A protein surface that mixes exposed leucines and aromatic rings with charged side chains poses a double problem: a binder has to cover the greasy parts while leaving every polar group with either a partner or access to water. The bacterial small ribosomal subunit protein bS6 presented such a surface, spread over the face of a beta sheet and an adjoining loop. Here a helical minibinder of 94 residues was mutated against it. All structures and effects on binding were computed, not measured.

The target sequence was: MAVVREFETLYIVVPECNEEEQKKVINNLNEAALKAGAEIIKSDVWGKRKLAYLIKKRSEGVYVLLRTKGPAGIPKELDVHIKRTPEILRHLTTTVTKQQLSEEARLRDIANRRAEDARLAAEAAAKREAEAAAEALAADAQAAAEPVIDNQPTEQAVGE

The starting binder was: SFEEYRELAREFIALAGPSRESRELAGFFFDLVAEIRRLKASGRIEEARRLARLLRRGFPSPRMQRLIREIEARARASGHERLRALFDELEELQ

Here is the predicted structure of the unmutated complex.
Amino acid sequence: MAVVREFETLYIVVPECNEEEQKKVINNLNEAALKAGAEIIKSDVWGKRKLAYLIKKRSEGVYVLLRTKGPAGIPKELDVHIKRTPEILRHLTTTVTKQQLSEEARLRDIANRRAEDARLAAEAAAKREAEAAAEALAADAQAAAEPVIDNQPTEQAVGE
Amino acid sequence: SFEEYRELAREFIALAGPSRESRELAGFFFDLVAEIRRLKASGRIEEARRLARLLRRGFPSPRMQRLIREIEARARASGHERLRALFDELEELQ
């Protein structure tokens, strides 16, 4: 059974890339990972951020996080690709530890419970709202159906 | 601020031995430190922890990892209080 590891690669793309150029840089790195045998868990653009100080005359850059799963050679193959990609200012790859995986699972369980609680609360609120609307509609229909009794008195009478 | 990080970077580079490589490493290191601190300040602690782990255990090269550990050791041994405090901060996040 081959040893499978998870990796996180944080990298910075030059700010002068437009959206289309940025997507191409990201896609090319993802392809390099796939060729190295990786499964892409996620590829998230964190956004343009200011740098602590200038890197190659840039004061900002676009941070991207790539999470991969697969063989141990992934970090080396990504490093080779990145060194040939002038649009990437910096990168850092780390192996995801068992401790990190356990913590991520715990946080996911908490988030799932909170989402389910919110869904149940929303469902209960919608049910109460629908019941209140139905009661109001029934009351309006009841009031509209009650006729005004127009009794004409037959006190005729006396002709006085 | 830029000035504070530039001063810390100068100390970091001096401990590493000035070179093109150590200057690039300092840039990367302090960009991530600044982001870690911004995440902490905004209450996004788990994201800050993940970045701190990336800095300490997954730098892109074994050579760079060894250099950072050497810089940390030198900072602790020679009384560079601000860098020592920074490394303590990163360790506490893990």

In the starting model, the binder's second helix lay across the sheet, meeting target residues L10, R49, R90, H91 and L92, while its first helix rested against A52 and Y53 in the target's loop. Each mutant carried one new mutation and was compared with the reference, meaning the best design up to that point.

Y5R, in the binder's first helix, was inferior by the score and was dropped. The tyrosine had rested against target A52, whereas the arginine mutant could not be placed on the target with confidence. A flat ring may have covered the alanine's methyl group better than a flexible, charged chain could.

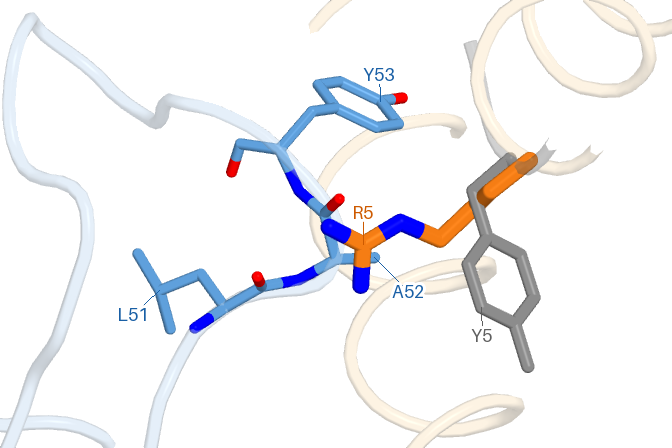
Y5R beside target L51, A52 and Y53, with the old side chain in gray, the new one in orange and target residues in blue. Dashes in these pictures mark polar contacts in a single prediction; the text goes by what most predictions agree on, which may be fewer bonds.

R23F, in the second helix, was expected to hurt binding. The arginine had only grazed target Y53, and with phenylalanine the model found no reliable arrangement of the two proteins. So faint a contact did not explain the result, and R23 stayed.

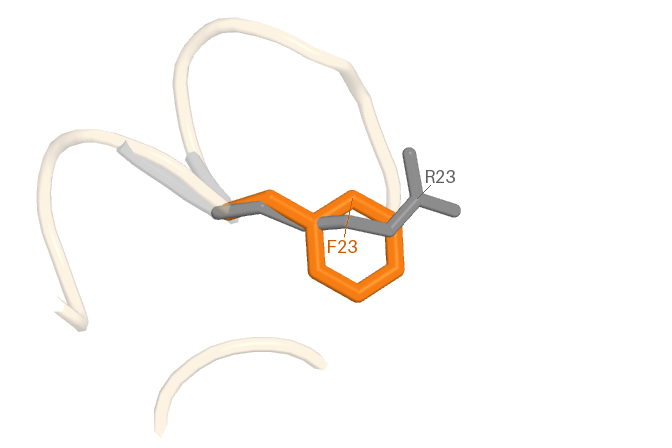
R23F, with no target residue near enough to be drawn.

L32F, further along that helix, was predicted to stabilize the complex and became the reference. The leucine had touched target L10; the phenylalanine lay against target Y63 instead, and binder R38 lost its hydrogen bond to the backbone of target K50. Pairing two aromatic rings on the sheet plausibly outweighed that loss.

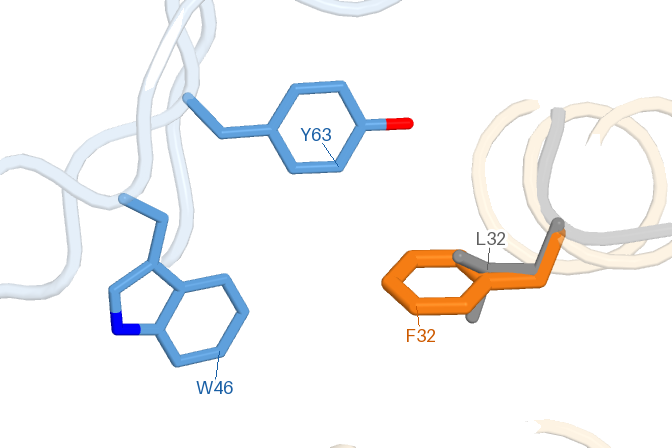
L32F with target W46 and Y63.

R66E, in the fourth helix, was superior by the score and was carried forward with L32F. Neither side chain made lasting contact with the target. Elsewhere, binder E24 gained packing against target R90, while binder E35 lost its salt bridge to target R49. The charge reversal may have acted through longer-range electrostatics or the binder's own structure, but the contacts gave no clear reason.

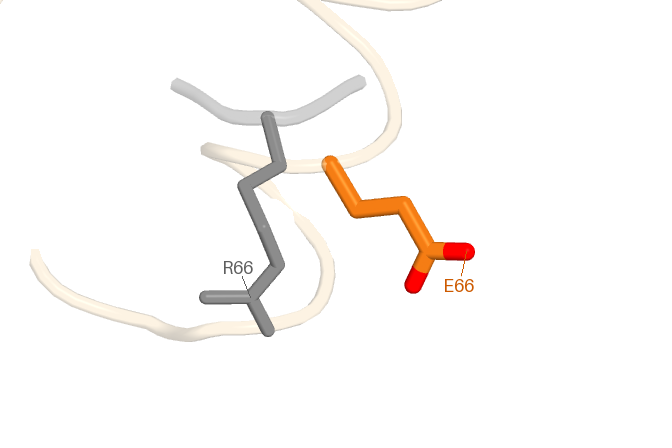
R66E, with no target residue within drawing distance.

R57Y, in the third helix, was predicted to be about neutral, so the reference was kept. The arginine had brushed target L107, and the tyrosine found no consistent partner. Binder R20 gained a salt bridge to target D79 and binder F32 reached target R49, but binder F2 and S61 lost their packing against target S59 and T94, respectively. These changes may simply have cancelled.

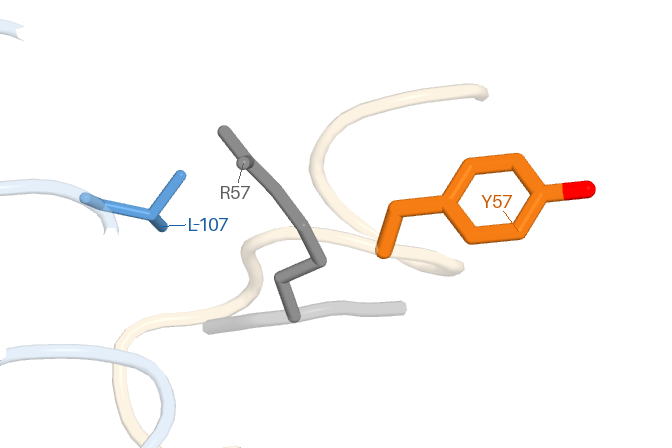
R57Y with target L107.

G27A, in the second helix, was predicted to destabilize the complex greatly and was rejected. In the reference, the glycine's backbone formed a hydrogen bond to target R90. Alanine pressed against that arginine instead, and binder A9 came away from target Y53. Glycine allows an unusually close approach, and even one methyl group seemed enough to spoil it.

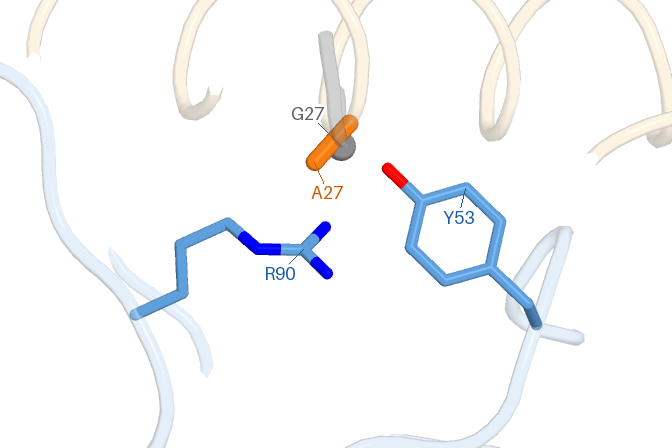
G27A with target Y53 and R90.

F2E, near the start of the first helix, was far superior by the score and joined L32F and R66E in the reference. The phenylalanine had spread over target A52, Y53, L54 and S59. Glutamate kept the contact with Y53 and added a hydrogen bond to the backbone of L54, a natural match because loops often leave amide groups free to bind a carboxylate.

Other parts of the interface adjusted too. Binder R20 gained a salt bridge to target D79 and a hydrogen bond to target H91, binder E21 took over from E24 against target L92, and binder S61 stopped packing against target T94. The benefit may therefore have come from both the new backbone bond and these more distant changes.

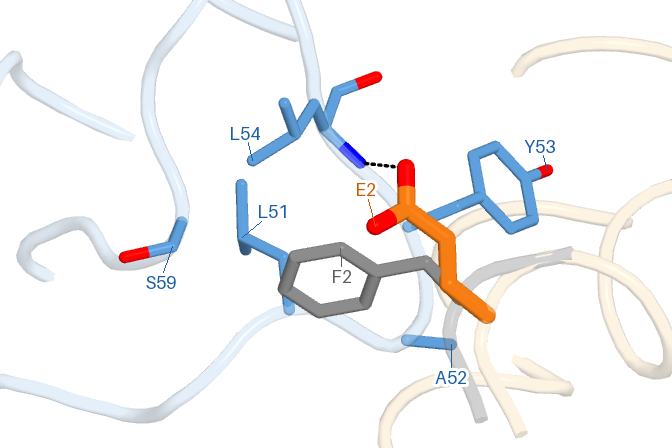
F2E with target L51, A52, Y53, L54 and S59.

F59I, in the binder loop between the third and fourth helices, was expected to hurt badly and was not kept. Both side chains touched target W46, but the mutant lost the hydrogen bond from binder S61 to target T94. A branched aliphatic chain probably matched the broad tryptophan ring less well, and may also have held the loop differently.

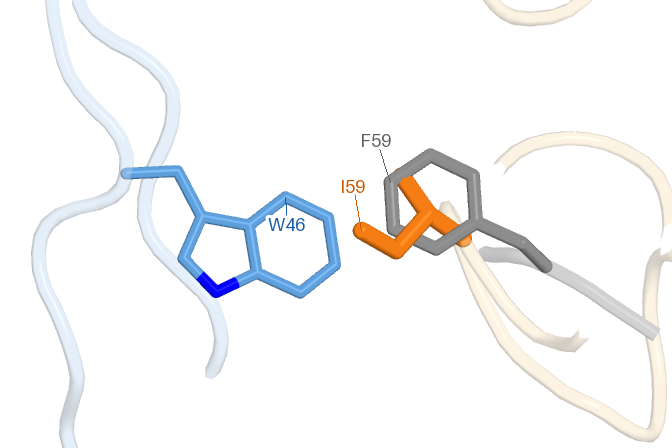
F59I with target W46.

At the next position, P60D was far inferior by the score. The proline had nestled against target L10 and W46, and the aspartate mutant gave no trustworthy model of the complex. The mutation both removed a ring that stiffens the backbone and put a charge where a nonpolar patch had been covered. Either could have been responsible, and the proline was retained.

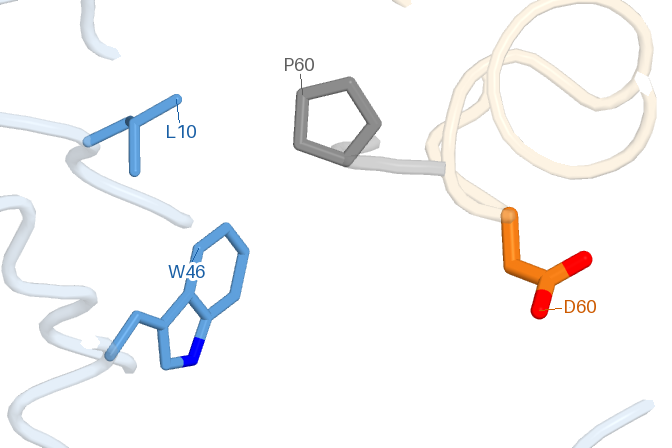
P60D with target L10 and W46.

P62L, at the start of the fourth helix, was predicted to destabilize the complex and was discarded. Proline had sat against target Q100, whereas leucine only skimmed T97 and Q100. Binder R20 also lost its salt bridge to target D79 and a hydrogen bond to target H91. The larger side chain thus packed less, perhaps because proline had helped set the angle of the helix.

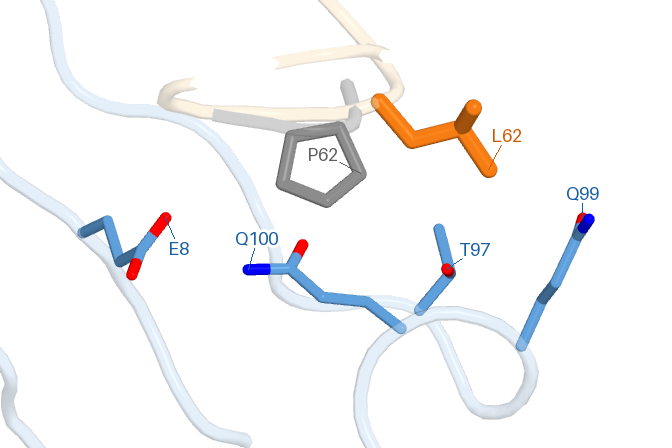
P62L with target E8, T97, Q99 and Q100.

Back in the second helix, E24T was inferior to the reference by the score. The glutamate had lain along target R90 and H91 and formed a salt bridge with R90. Threonine still touched the arginine but, being short and neutral, could not pair with its charge, and binder R20 lost a hydrogen bond to target H91. The missing ion pair was a likely cause.

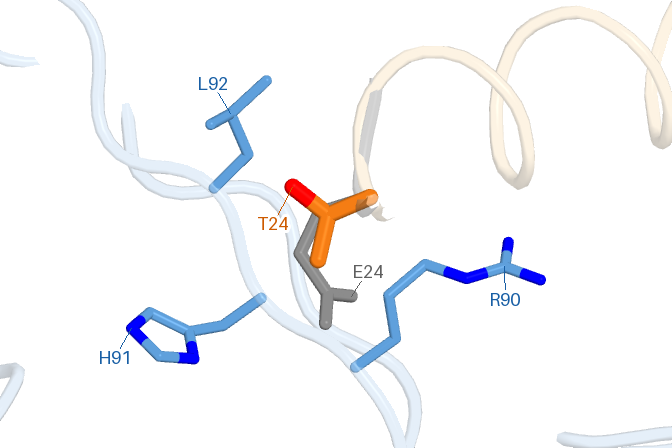
E24T with target R90, H91 and L92.

G27M was expected to hurt binding severely. In place of the glycine's backbone hydrogen bond to target R90, methionine made contact with target L10, I12, H91 and L92, but with the binder sitting in a different orientation. Together with the alanine result, this suggested that the reference arrangement had no room for a side chain here, and that new hydrophobic contacts did not repay the disruption.

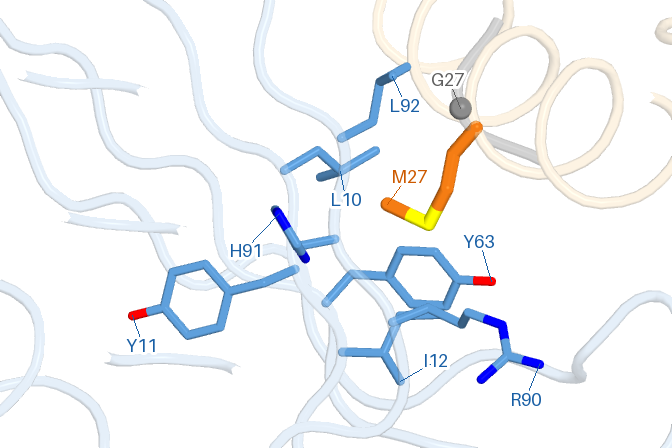
G27M with target L10, Y11, I12, Y63, R90, H91 and L92.

For E24L, the prediction was a strong destabilization of the complex. Leucine could not reproduce the glutamate's salt bridge to target R90, and the mutant's position on the target was left uncertain. With both a polar and a nonpolar neutral replacement faring worse, the negative charge appeared to be what mattered, and E24 remained.

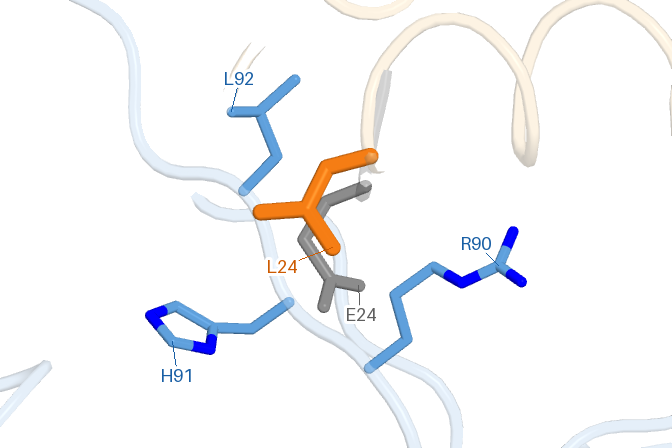
E24L with target R90, H91 and L92.

F28I, one helical turn further on, was inferior by a wide margin in the score and was set aside. The phenylalanine had reached target L10, I12, Y63, R90, H91 and L92; isoleucine kept only R90 and L92. The binder shifted, and its D31, F32 and E35 picked up contacts, but its R20 lost the bonds to target D79 and H91. The large ring seemed to anchor the helix on the sheet in a way that a smaller hydrophobic group could not.

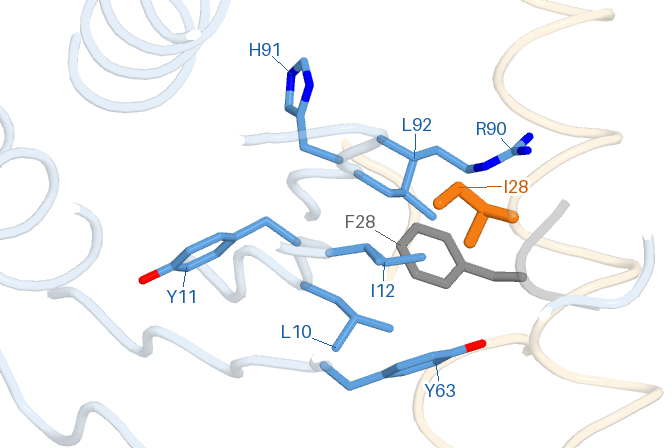
F28I with target L10, Y11, I12, Y63, R90, H91 and L92.

In the binder's loop, F59G was predicted to destabilize the complex substantially. Removing the ring ended this position's contact with target W46, and new packing between binder E2 and target L54 evidently did not compensate. Since isoleucine had also done poorly, the position seemed to need the size or flat shape of phenylalanine.

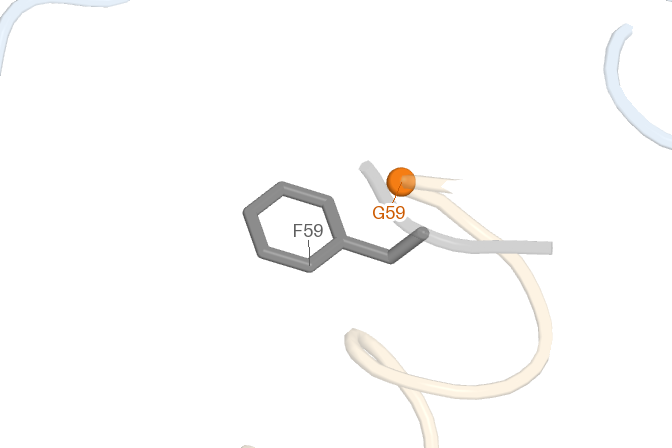
F59G, with no target residue close enough to appear.

D31Q, in the second helix, was expected to hurt a great deal and was not adopted. The aspartate had fitted against target L51 and Y63, formed hydrogen bonds to Y63 and the backbone of A52, and made a salt bridge with R90. No dependable binding geometry emerged for glutamine. Longer and uncharged, it was probably unable to maintain this network linking the target's loop and sheet.

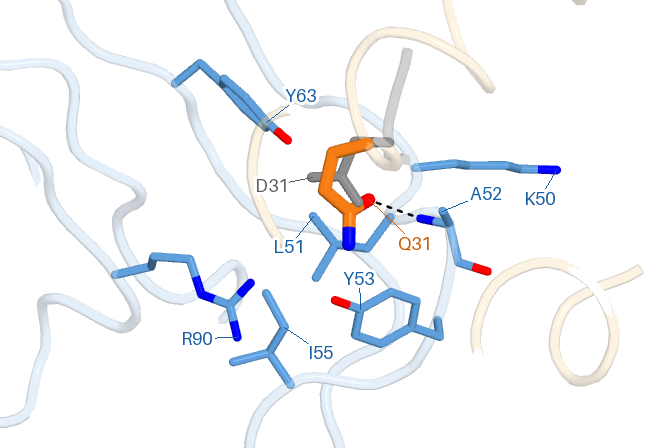
D31Q with target K50, L51, A52, Y53, I55, Y63 and R90.

By the score, R6W in the first helix was far inferior. The arginine had lain against target Y53 while donating a hydrogen bond to the backbone of target L54, and the tryptophan mutant could not be positioned convincingly. Although tryptophan can stack on a tyrosine, its rigid bulk presumably could not copy the arginine's combination of reach and hydrogen bonding.

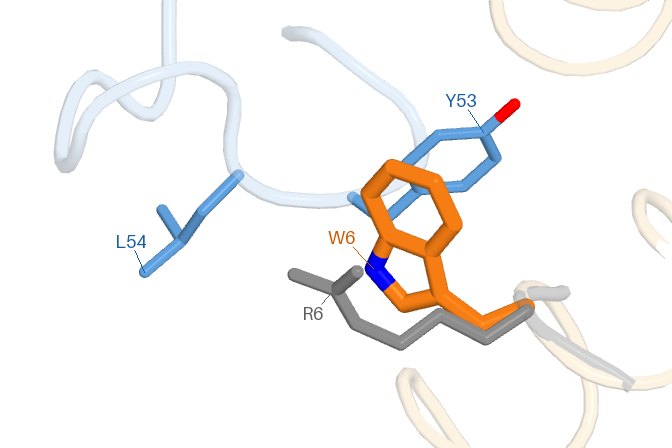
R6W with target Y53 and L54.

The best design overall carried F2E, L32F and R66E. It was far superior to the starting binder by the score, and its interface was predicted with confidence.

Its sequence was: SEEEYRELAREFIALAGPSRESRELAGFFFDFVAEIRRLKASGRIEEARRLARLLRRGFPSPRMQELIREIEARARASGHERLRALFDELEELQ

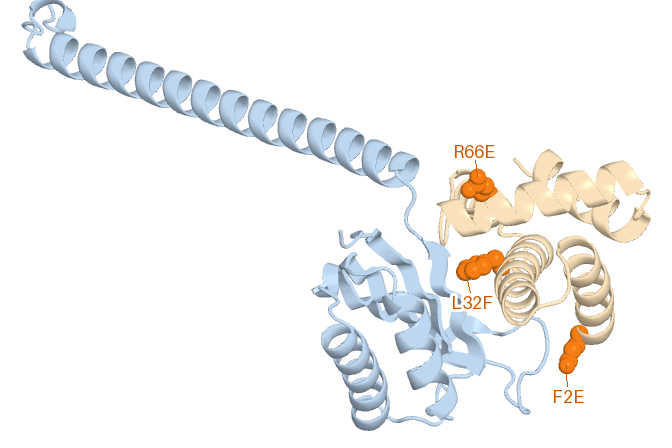
The whole final complex, with the target in pale blue, the binder in pale orange and the side chains changed by F2E, L32F and R66E as orange spheres.

Taken together, the predictions favored a binder that covered the target's sheet with rings. Binder F28 occupied the center, among target L10, I12, Y63 and L92, with binder F32 against target Y63 and R49, and binder F59 and P60 against target W46. Around target R90, they favored carboxylates at binder positions 24 and 31, with a glycine between them at 27 to allow a close approach. At the target's loop, the preferred side chains were binder E2 and R6, each able to lie on Y53 and bond to the backbone of L54, alongside the ring of binder Y5 on target A52. Proline at binder position 62 was also preferred, as were R23 and E66 for reasons the contacts left open. Binder R20 reached target D79 and H91, though it was never itself mutated.

The predictions argued against adding a side chain at position 27, shrinking the aromatic residues at 28 or 59, neutralizing the acids facing target R90, putting a charge at 5 or 60, or placing a bulky ring at 6. They favored nonpolar groups of closely matching shape on the sheet, and polar partners for the target's arginine and exposed loop backbone.